Student: The target is a tetratricopeptide repeat protein from Acinetobacter, or possibly one domain of it.

Target sequence: MFKIHNLFDKFHLLVSDDQLPIQSTEAMDEFLEAQHYQDLLQQHPEQTLEYNYQRNALWNYLSAASRGYPEAQYQLALCYLHGQLGLKQDITQAKKWLELAASHGHLSAQQVLDHQFQQSYFS

Starting minibinder sequence: SEALREYLSFLRLLVRVAVEVVDNSPDKPEGLTPEEREARVLEYLENPPPEIRRRLERRARAAA

A model of the two together, with the target as the first chain:
């Protein structure tokens, strides 16, 4: 039987910041799974399923965003910005994920940065 | 060696995701000790979404 806690113990011996995963073909699949769970939240407002759907959506968005998938980075930023999927609103995290998405060419992320985070420079 | 590298990279991703979830959860108690935080991270890692579990298990088998 394969258990994750055994892997976590081994991970302490291998921890390094230098080998974050690069974008893979699974990043788009993870993004689509996150979208599916988010749609389930809207279609099924029963509280008994809400926690699982929120957790699964968040996991998939975080995984895809961490791989560099720009649309997932954008959606994750919106979740931090608006306190969605069980997240506490976190403007600092929202800005960080928006900047990552924008750096990958995500136009809507750049628009949010311009309107939500740079309005103090209006002339 | 490629399978092992990919497996270890996926493990690092999963741990980073679990840490992010724990650190940003709205039910996070203030002032968690490092041991309490680690325990919460382990709890999240033991219950990944089914598709994530399948991808982890596939990579583990390929690296064996």
């Amino acid at each position: 039987m394969f258990k994750i806690h055994n892997l976590f113990d081994k991970f302490h011996l291998l921890v390094s910041d230098d080998q974050l995963p690069i974008q893979s073909t699974e990043a788009m699949d993870e993004f689509l799974e996150a979208q599916h769970y988010q749609d389930l939240l809207q279609q099924h407002p029963e509280q008994t399923l809400e926690y699982n759907y929120q957790r699964n959506a968040l996991w998939n968005y975080l995984s895809a965003a961490s791989r560099g998938y720009p649309e997932a980075q954008y959606q994750l930023a919106l979740c931090y910005l608006h306190g969605q999927l069980g997240l506490k609103q976190d403007i600092t995290q929202a800005k960080k994920w928006l900047e990552l998405a924008a750096s990958h060419g995500h136009l809507s992320a750049q628009q949010v940065l311009d309107h939500q985070f740079q309005q103090s420079y209006f002339s | 060696s490629e399978a092992l590298r990919e497996y270890l990279s996926f493990l690092r991703l999963l741990v980073r995701v679990a840490v992010e979830v724990v650190d940003n959860s709205p039910d996070k108690p203030e002032g968690l000790t490092p041991e309490e935080r680690e325990a919460r991270v382990l709890e999240y890692l033991e219950n990944p979404p089914p598709e994530i579990r399948r991808r982890l298990e596939r990579r583990a088998r390929a690296a064996a």

Tutor: All the structures and binding effects we discuss are predicted by computer, not measured in a laboratory.

Student: The first variant is E20->G, in the binder's first helix. What happens?

Tutor: E20 rests against the target's L62 and hydrogen-bonds to its Y80. The mutation is predicted to weaken binding, so we keep the starting design as the parent sequence. The variant has no reliable placement on the target. Glycine cannot supply those side-chain contacts, and it may also loosen the helix.

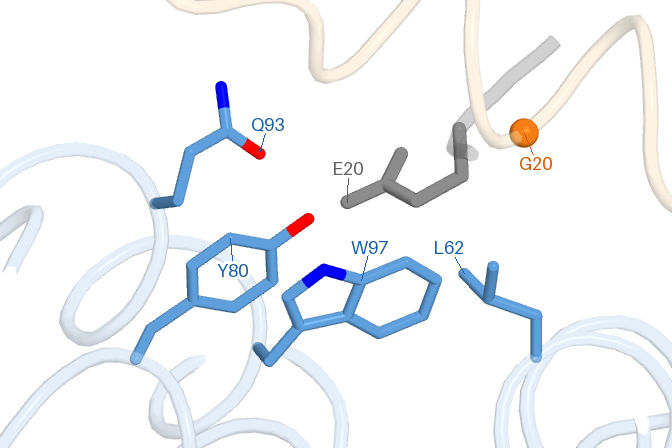
E20->G near target L62, Y80, Q93 and W97, with the old side chain gray, the new one orange and target residues blue. Only one of the repeated predictions is pictured each time, with dashes for its possible hydrogen bonds; the text goes by what most predictions agree on, which may be fewer bonds.

Student: What about V17->Y, one turn earlier?

Tutor: V17 nestles among the target's W59, L62 and S63. Tyrosine is predicted to be very harmful, and the complex becomes too uncertain to read contacts from. A space that suits a small, branched side chain probably has little room for a ring.

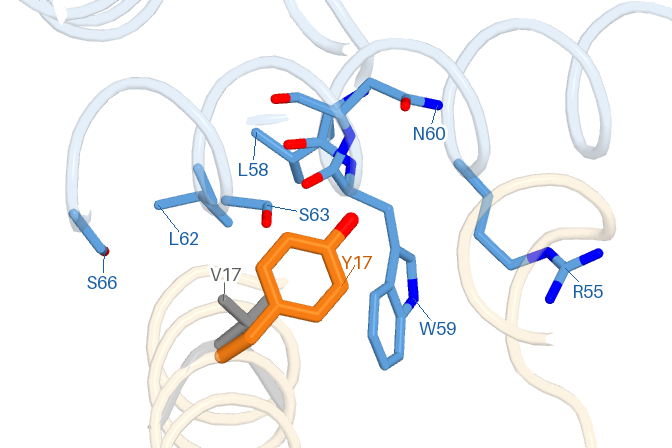
V17->Y laid onto the parent's pose, near target W59, L62 and S63.

Student: And L13->V, in the same helix?

Tutor: L13 lies against the target's R67. Binding is predicted to weaken, with no dependable binding arrangement emerging. Arginine has a hydrocarbon stem that leucine can lean on, and the shorter valine may fail to reach it. Valine also tends to favor helices less.

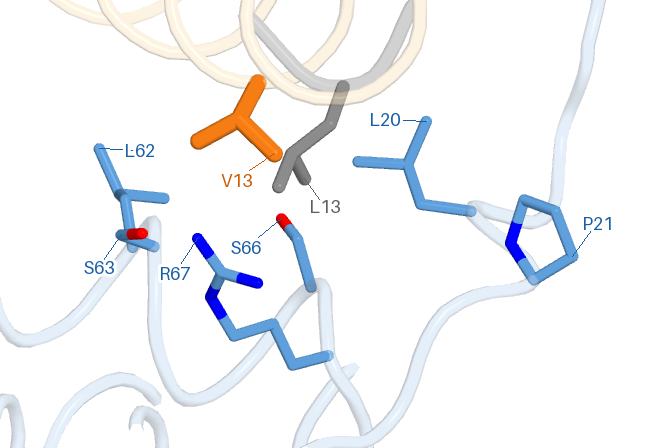
L13->V beside target S63, S66 and R67.

Student: How does Y44->L fare, in the second helix?

Tutor: Y44 hydrogen-bonds to the target's Y51. The swap is predicted to be harmless, but with no gain the parent sequence stays. Leucine gives up that bond and touches the target's W59, so a hydrophobic contact may make up for a polar one.

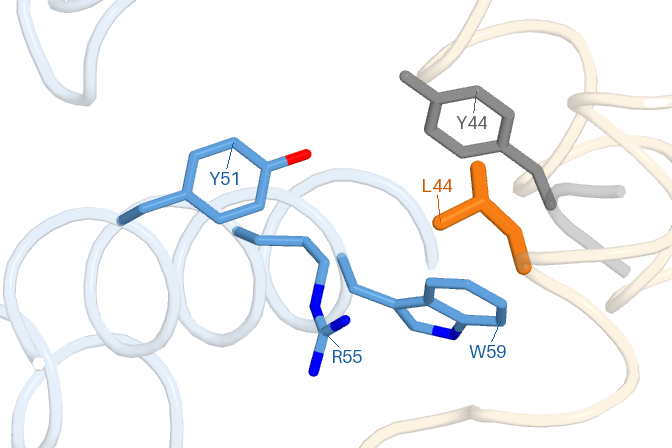
Y44->L with target Y51, R55 and W59.

Student: What does E38->A do?

Tutor: E38, also in the second helix, touches the target's F8. This mutation is predicted to be neutral. Alanine still reaches F8, although the binder's L42 loses contact with target H5. The charge at position 38 appears dispensable.

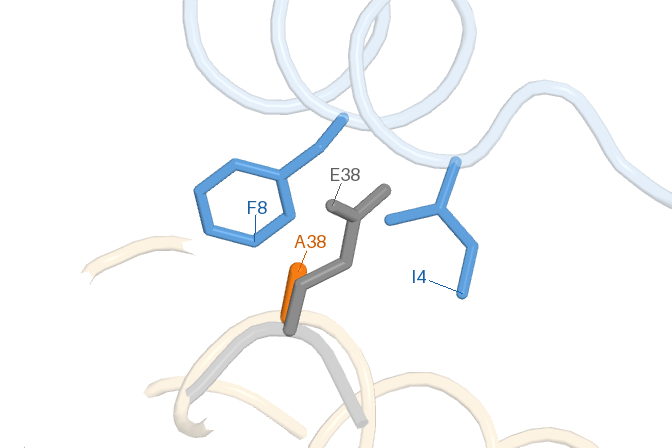
E38->A near target I4 and F8, with the old binder laid onto the new pose.

Student: Back in the first helix, how about S9->A?

Tutor: S9 only grazes the target's Q19 and P21. Predicted binding hardly changes. Alanine brushes target L20, while the binder's V21 gains contact with target W59 and the binder's E30 forms a salt bridge with target K88. Those additions bring no clear benefit, and the serine hydroxyl seems to contribute little.

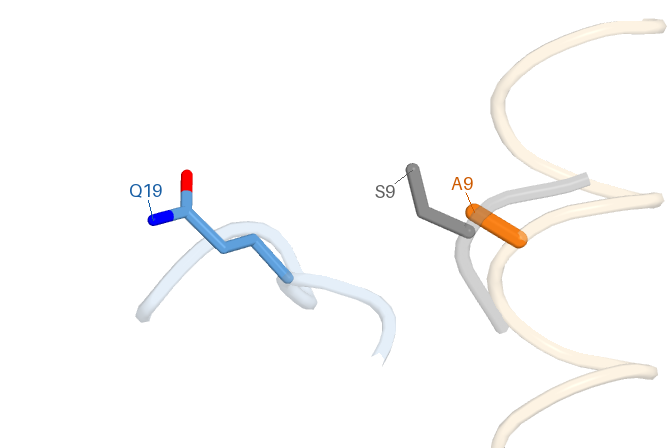
S9->A next to target Q19.

Student: Suppose the mutation at position 38 is E38->V.

Tutor: That again replaces the glutamate lying against target F8, and it is predicted to be harmless. Valine makes no lasting target contact, and the binder's L42 again loses target H5. Taken with the alanine variant, this suggests that even touching F8 is optional for this position.

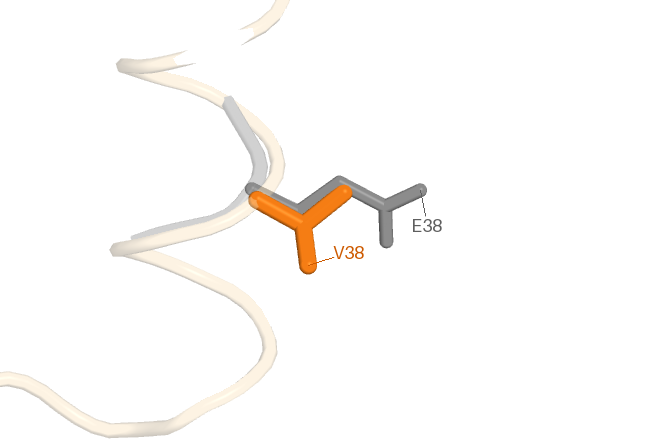
Close-up of E38->V, with the old binder laid onto the new pose.

Student: What about L42->V itself?

Tutor: L42 sits in the second helix against the target's H5 and F8. The prediction shows no real change in binding. Valine keeps F8 and trades H5 for target I4, and the binder's R16 picks up target L20. This patch seems to accept either hydrophobic side chain.

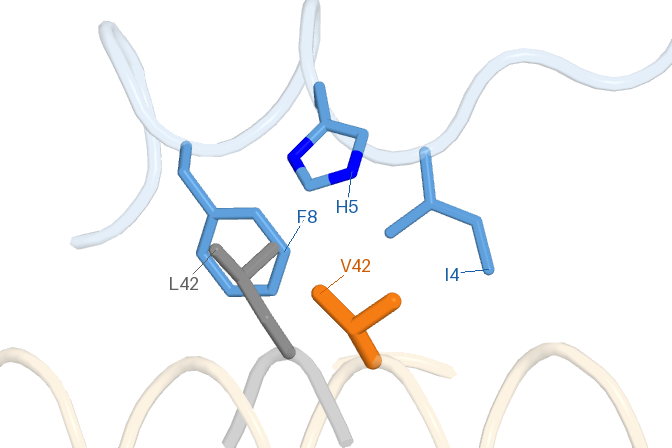
L42->V with target I4, H5 and F8.

Student: And R12->M, in the first helix?

Tutor: R12 leans on the target's V15. Methionine is predicted to be harmless. It touches target L14 instead, while the binder's V19 reaches target F8 and its N24 makes a backbone hydrogen bond with target K88. A long, uncharged side chain can probably stand in for arginine's stem. The parent sequence is still the starting design.

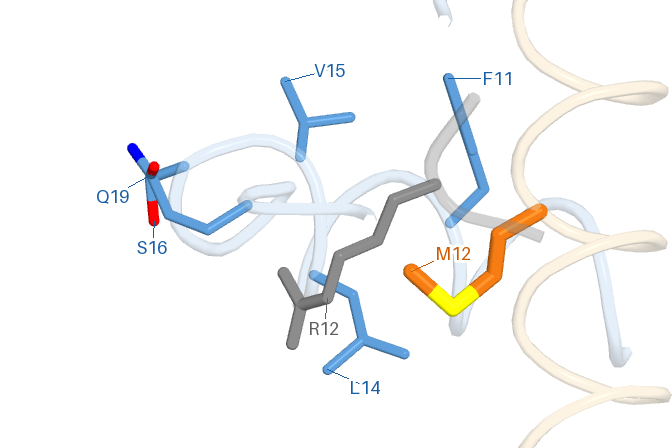
R12->M near target F11, L14 and V15.

Student: What happens with L32->E?

Tutor: L32 lies in the loop between the first two helices and has no steady contact with the target. The mutation is predicted to strengthen binding greatly, and this variant becomes the parent sequence.

The glutamate has no steady contact either. Elsewhere, the binder's R16 meets target L20, its E20 hydrogen-bonds to target W97, and its N24 hydrogen-bonds to target Y80. The effect looks indirect. Perhaps the altered loop helps seat the first helix, but the contacts do not reveal how.

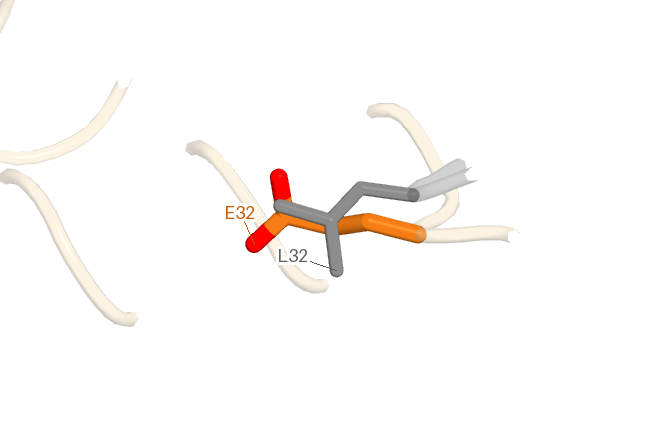
Close-up of L32->E in the binder's loop.

Student: With E32 in place, what does P26->A do?

Tutor: P26, in the same loop, just skims the target's G86 and K88. Alanine is predicted to be helpful, so the parent sequence now carries both mutations. A26 makes a backbone-to-backbone hydrogen bond with G86 and settles against K88. Proline has no backbone NH and restricts the chain's shape, so replacing it plausibly lets the two loops pair.

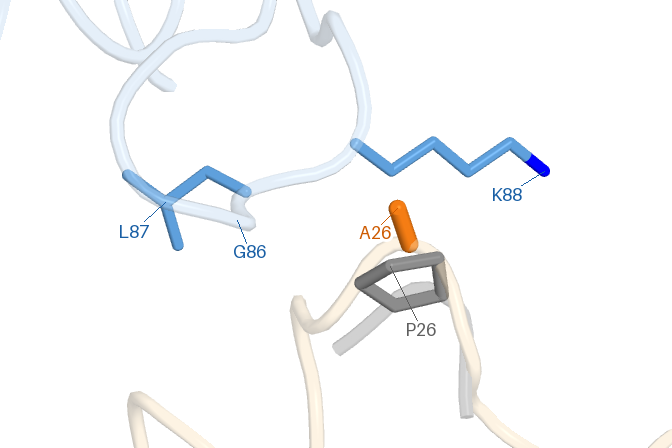
P26->A beside target G86, L87 and K88.

Student: How about R55->L, in the third helix?

Tutor: The binder's R55 forms salt bridges with the target's E30 and E33. This mutation is predicted to be harmful, and we leave it behind. Leucine touches target E26 but cannot pair with a charge, and the binder's R58 loses its own salt bridge to E26.

Contacts also shift along the binder's first helix: S9 moves from target P21 to L20, F10 gains target R67, and R16 loses L20. The likeliest cause of the decline is the loss of a positive charge facing an acidic patch.

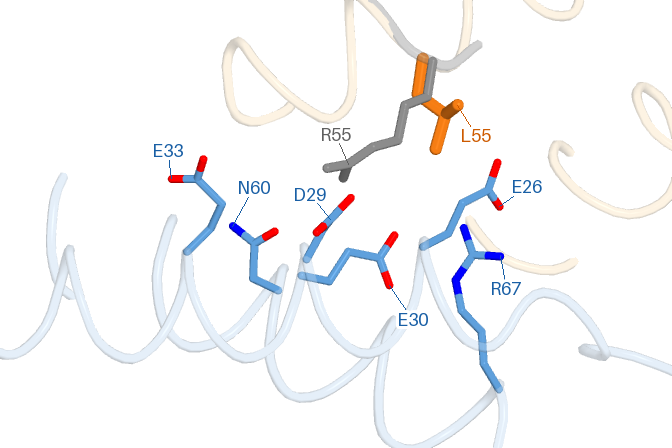
R55->L facing target E26, D29, E30 and E33.

Student: What about E46->G?

Tutor: E46, at the end of the second helix, touches the target's M1. Its removal is predicted to be harmless. Glycine makes no stable contact, which suggests that touching the very tip of the target chain adds little. The parent sequence is unchanged.

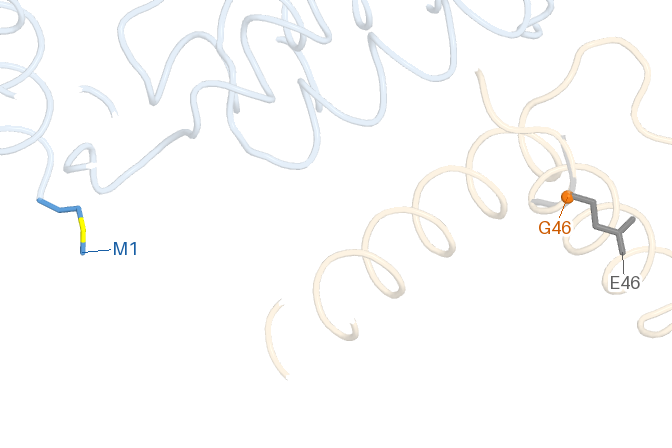
E46->G near target M1.

Student: And if position 55 gets R55->V?

Tutor: This replaces the same arginine that pairs with target E30 and E33, and it is predicted to weaken binding. Valine scarcely reaches target E26, and the binder's R58 again loses its salt bridge.

The binder's E20 gains packing against target W97, and its R59 moves away from the like-charged target R67, but these evidently do not compensate. Two hydrophobic replacements of different sizes point to the same need for charge.

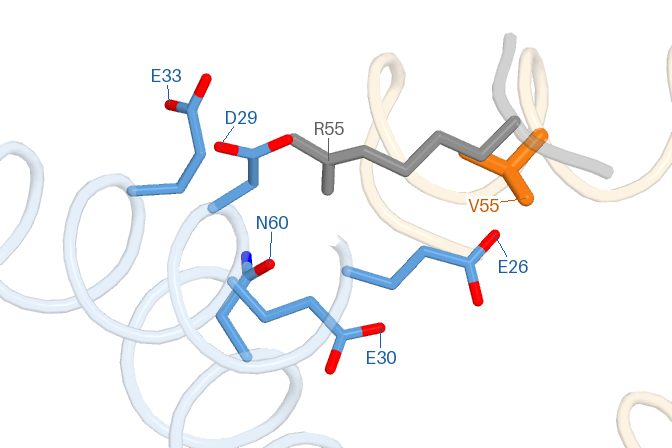
R55->V facing target E26, E30 and E33.

Student: How does E35->H fare?

Tutor: E35, early in the second helix, has no regular partner on the target. The mutation is predicted to be neutral. Histidine finds no partner either, and the binder's S9 loses target P21 at no apparent cost. This position probably lies outside the working interface.

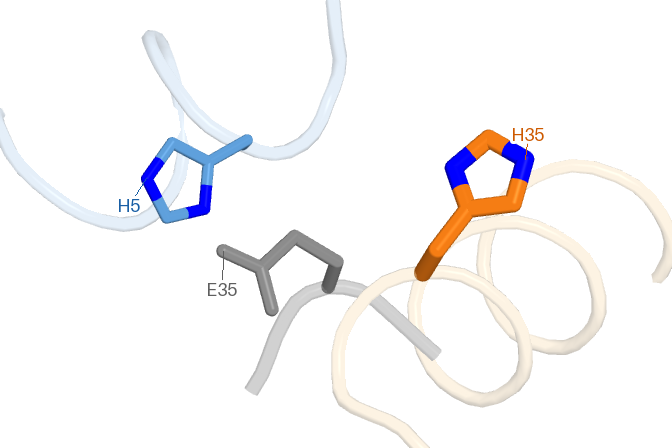
E35->H with target H5.

Student: What about A39->K, a turn along?

Tutor: A39 also makes no consistent target contact. Predicted binding stays about the same. Lysine remains unengaged, while the binder's L42 loses target I4. The added length and charge are probably accommodated in solvent.

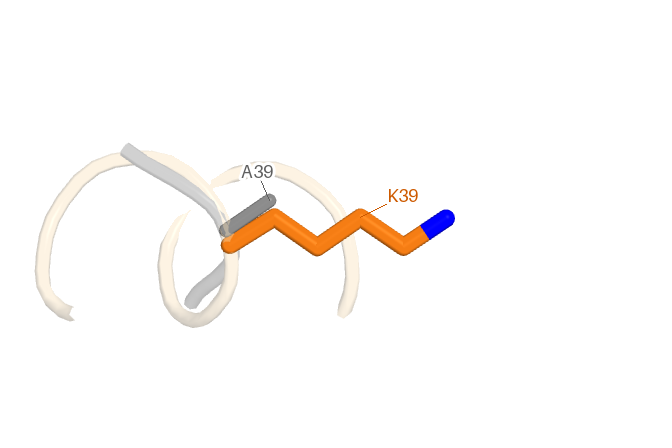
Close-up of A39->K in the binder's second helix.

Student: And E35->Y?

Tutor: That replaces the same unpartnered glutamate, and it is predicted to be harmless. Tyrosine makes no lasting contact, while the binder's Y7 gains target L7 and its L42 loses target I4. Neither ring tried at position 35 seems to find anything to grip, and the parent sequence keeps its glutamate.

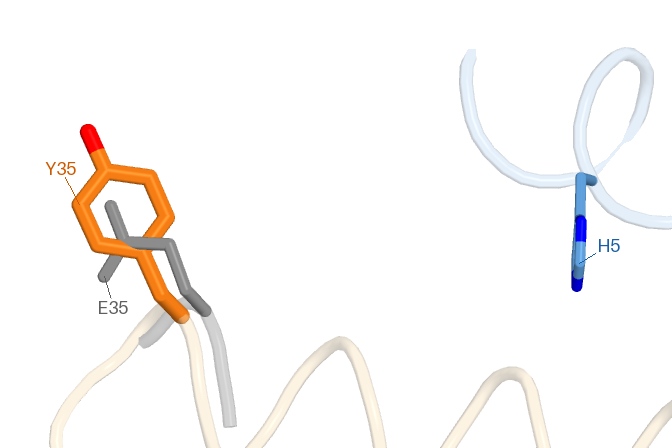
E35->Y with target H5.

Student: What does V17->Y do now that the parent sequence has A26 and E32?

Tutor: V17 still sits among target W59, L62 and S63. The mutation is predicted to weaken binding sharply, so valine stays. This time the contacts can be read: tyrosine keeps all three, adds target S66 and hydrogen-bonds to S63.

However, the binder's S9, L13 and R16 lose target P21, R67 and L20, respectively. The ring probably props the first helix away from the target, so extra contacts at one position come at the expense of its neighbors.

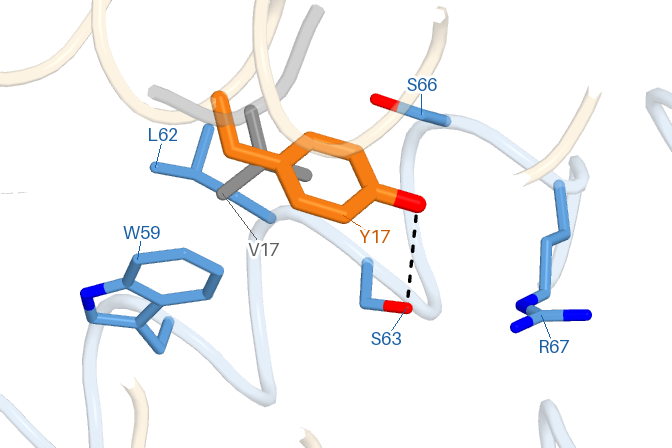
V17->Y among target W59, L62, S63, S66 and R67.

Student: What happens with P49->K?

Tutor: P49, in the loop before the third helix, lies against the target's N56 and W59. Lysine is predicted to be severely harmful and is not kept. The variant has no trustworthy position on the target, so any explanation is tentative. Proline's compact ring may both fit against tryptophan and hold the loop's shape, which a flexible, charged chain would do poorly.

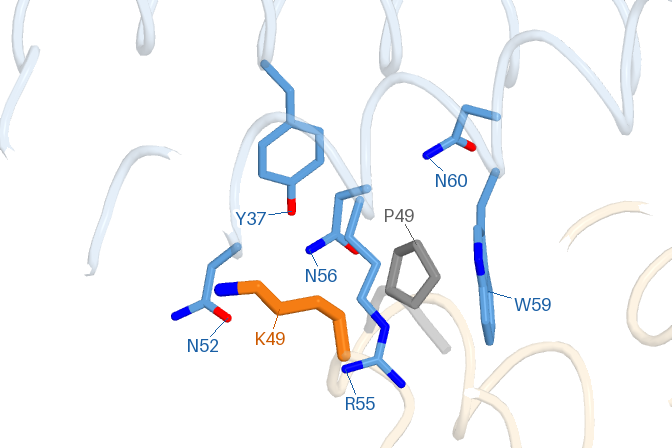
P49->K near target R55, N56, W59 and N60.

Student: Which design comes out best overall?

Tutor: The one carrying L32->E and P26->A. It is predicted to bind much more strongly than the starting design, and its interface is modelled with confidence.

Final sequence: SEALREYLSFLRLLVRVAVEVVDNSADKPEGETPEEREARVLEYLENPPPEIRRRLERRARAAA

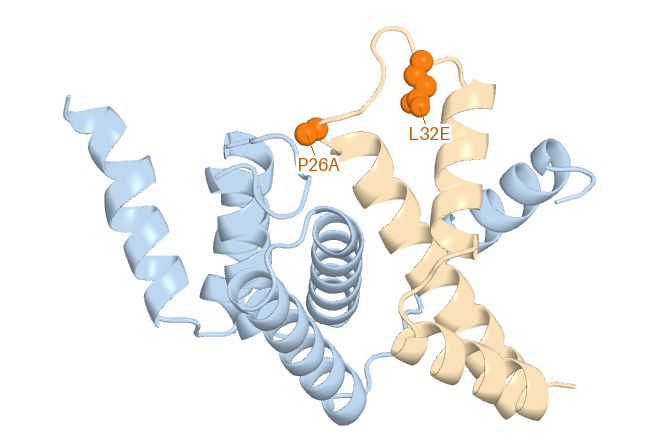
The final complex, with the target pale blue, the binder pale orange and the side chains that differ from the start as orange spheres.

Student: So what does this target want from a binder?

Tutor: The predictions favor compact, nonpolar side chains around the target's W59, L62 and S63, notably the binder's V17 and P49. Its L14, P48 and I52 also touch W59, though none is tested here. Along the first helix, they favor leucine at 13 against target R67 and glutamate at 20 for hydrogen bonds to target Y80 and W97.

The target's acidic E26, E30 and E33 suit positive partners, supplied by the binder's R55 and its untested neighbors R58 and R59. In the binder's first loop, the predictions favor alanine at 26, whose backbone pairs with target G86, and glutamate at 32, which seems to act indirectly.

Binder positions 9, 12, 35, 38, 39, 42, 44 and 46 tolerate the mutations tried without a predicted gain. The changes to avoid are a bulky ring at 17, a shorter side chain at 13, glycine at 20, lysine at 49 and a hydrophobic residue in place of arginine at 55.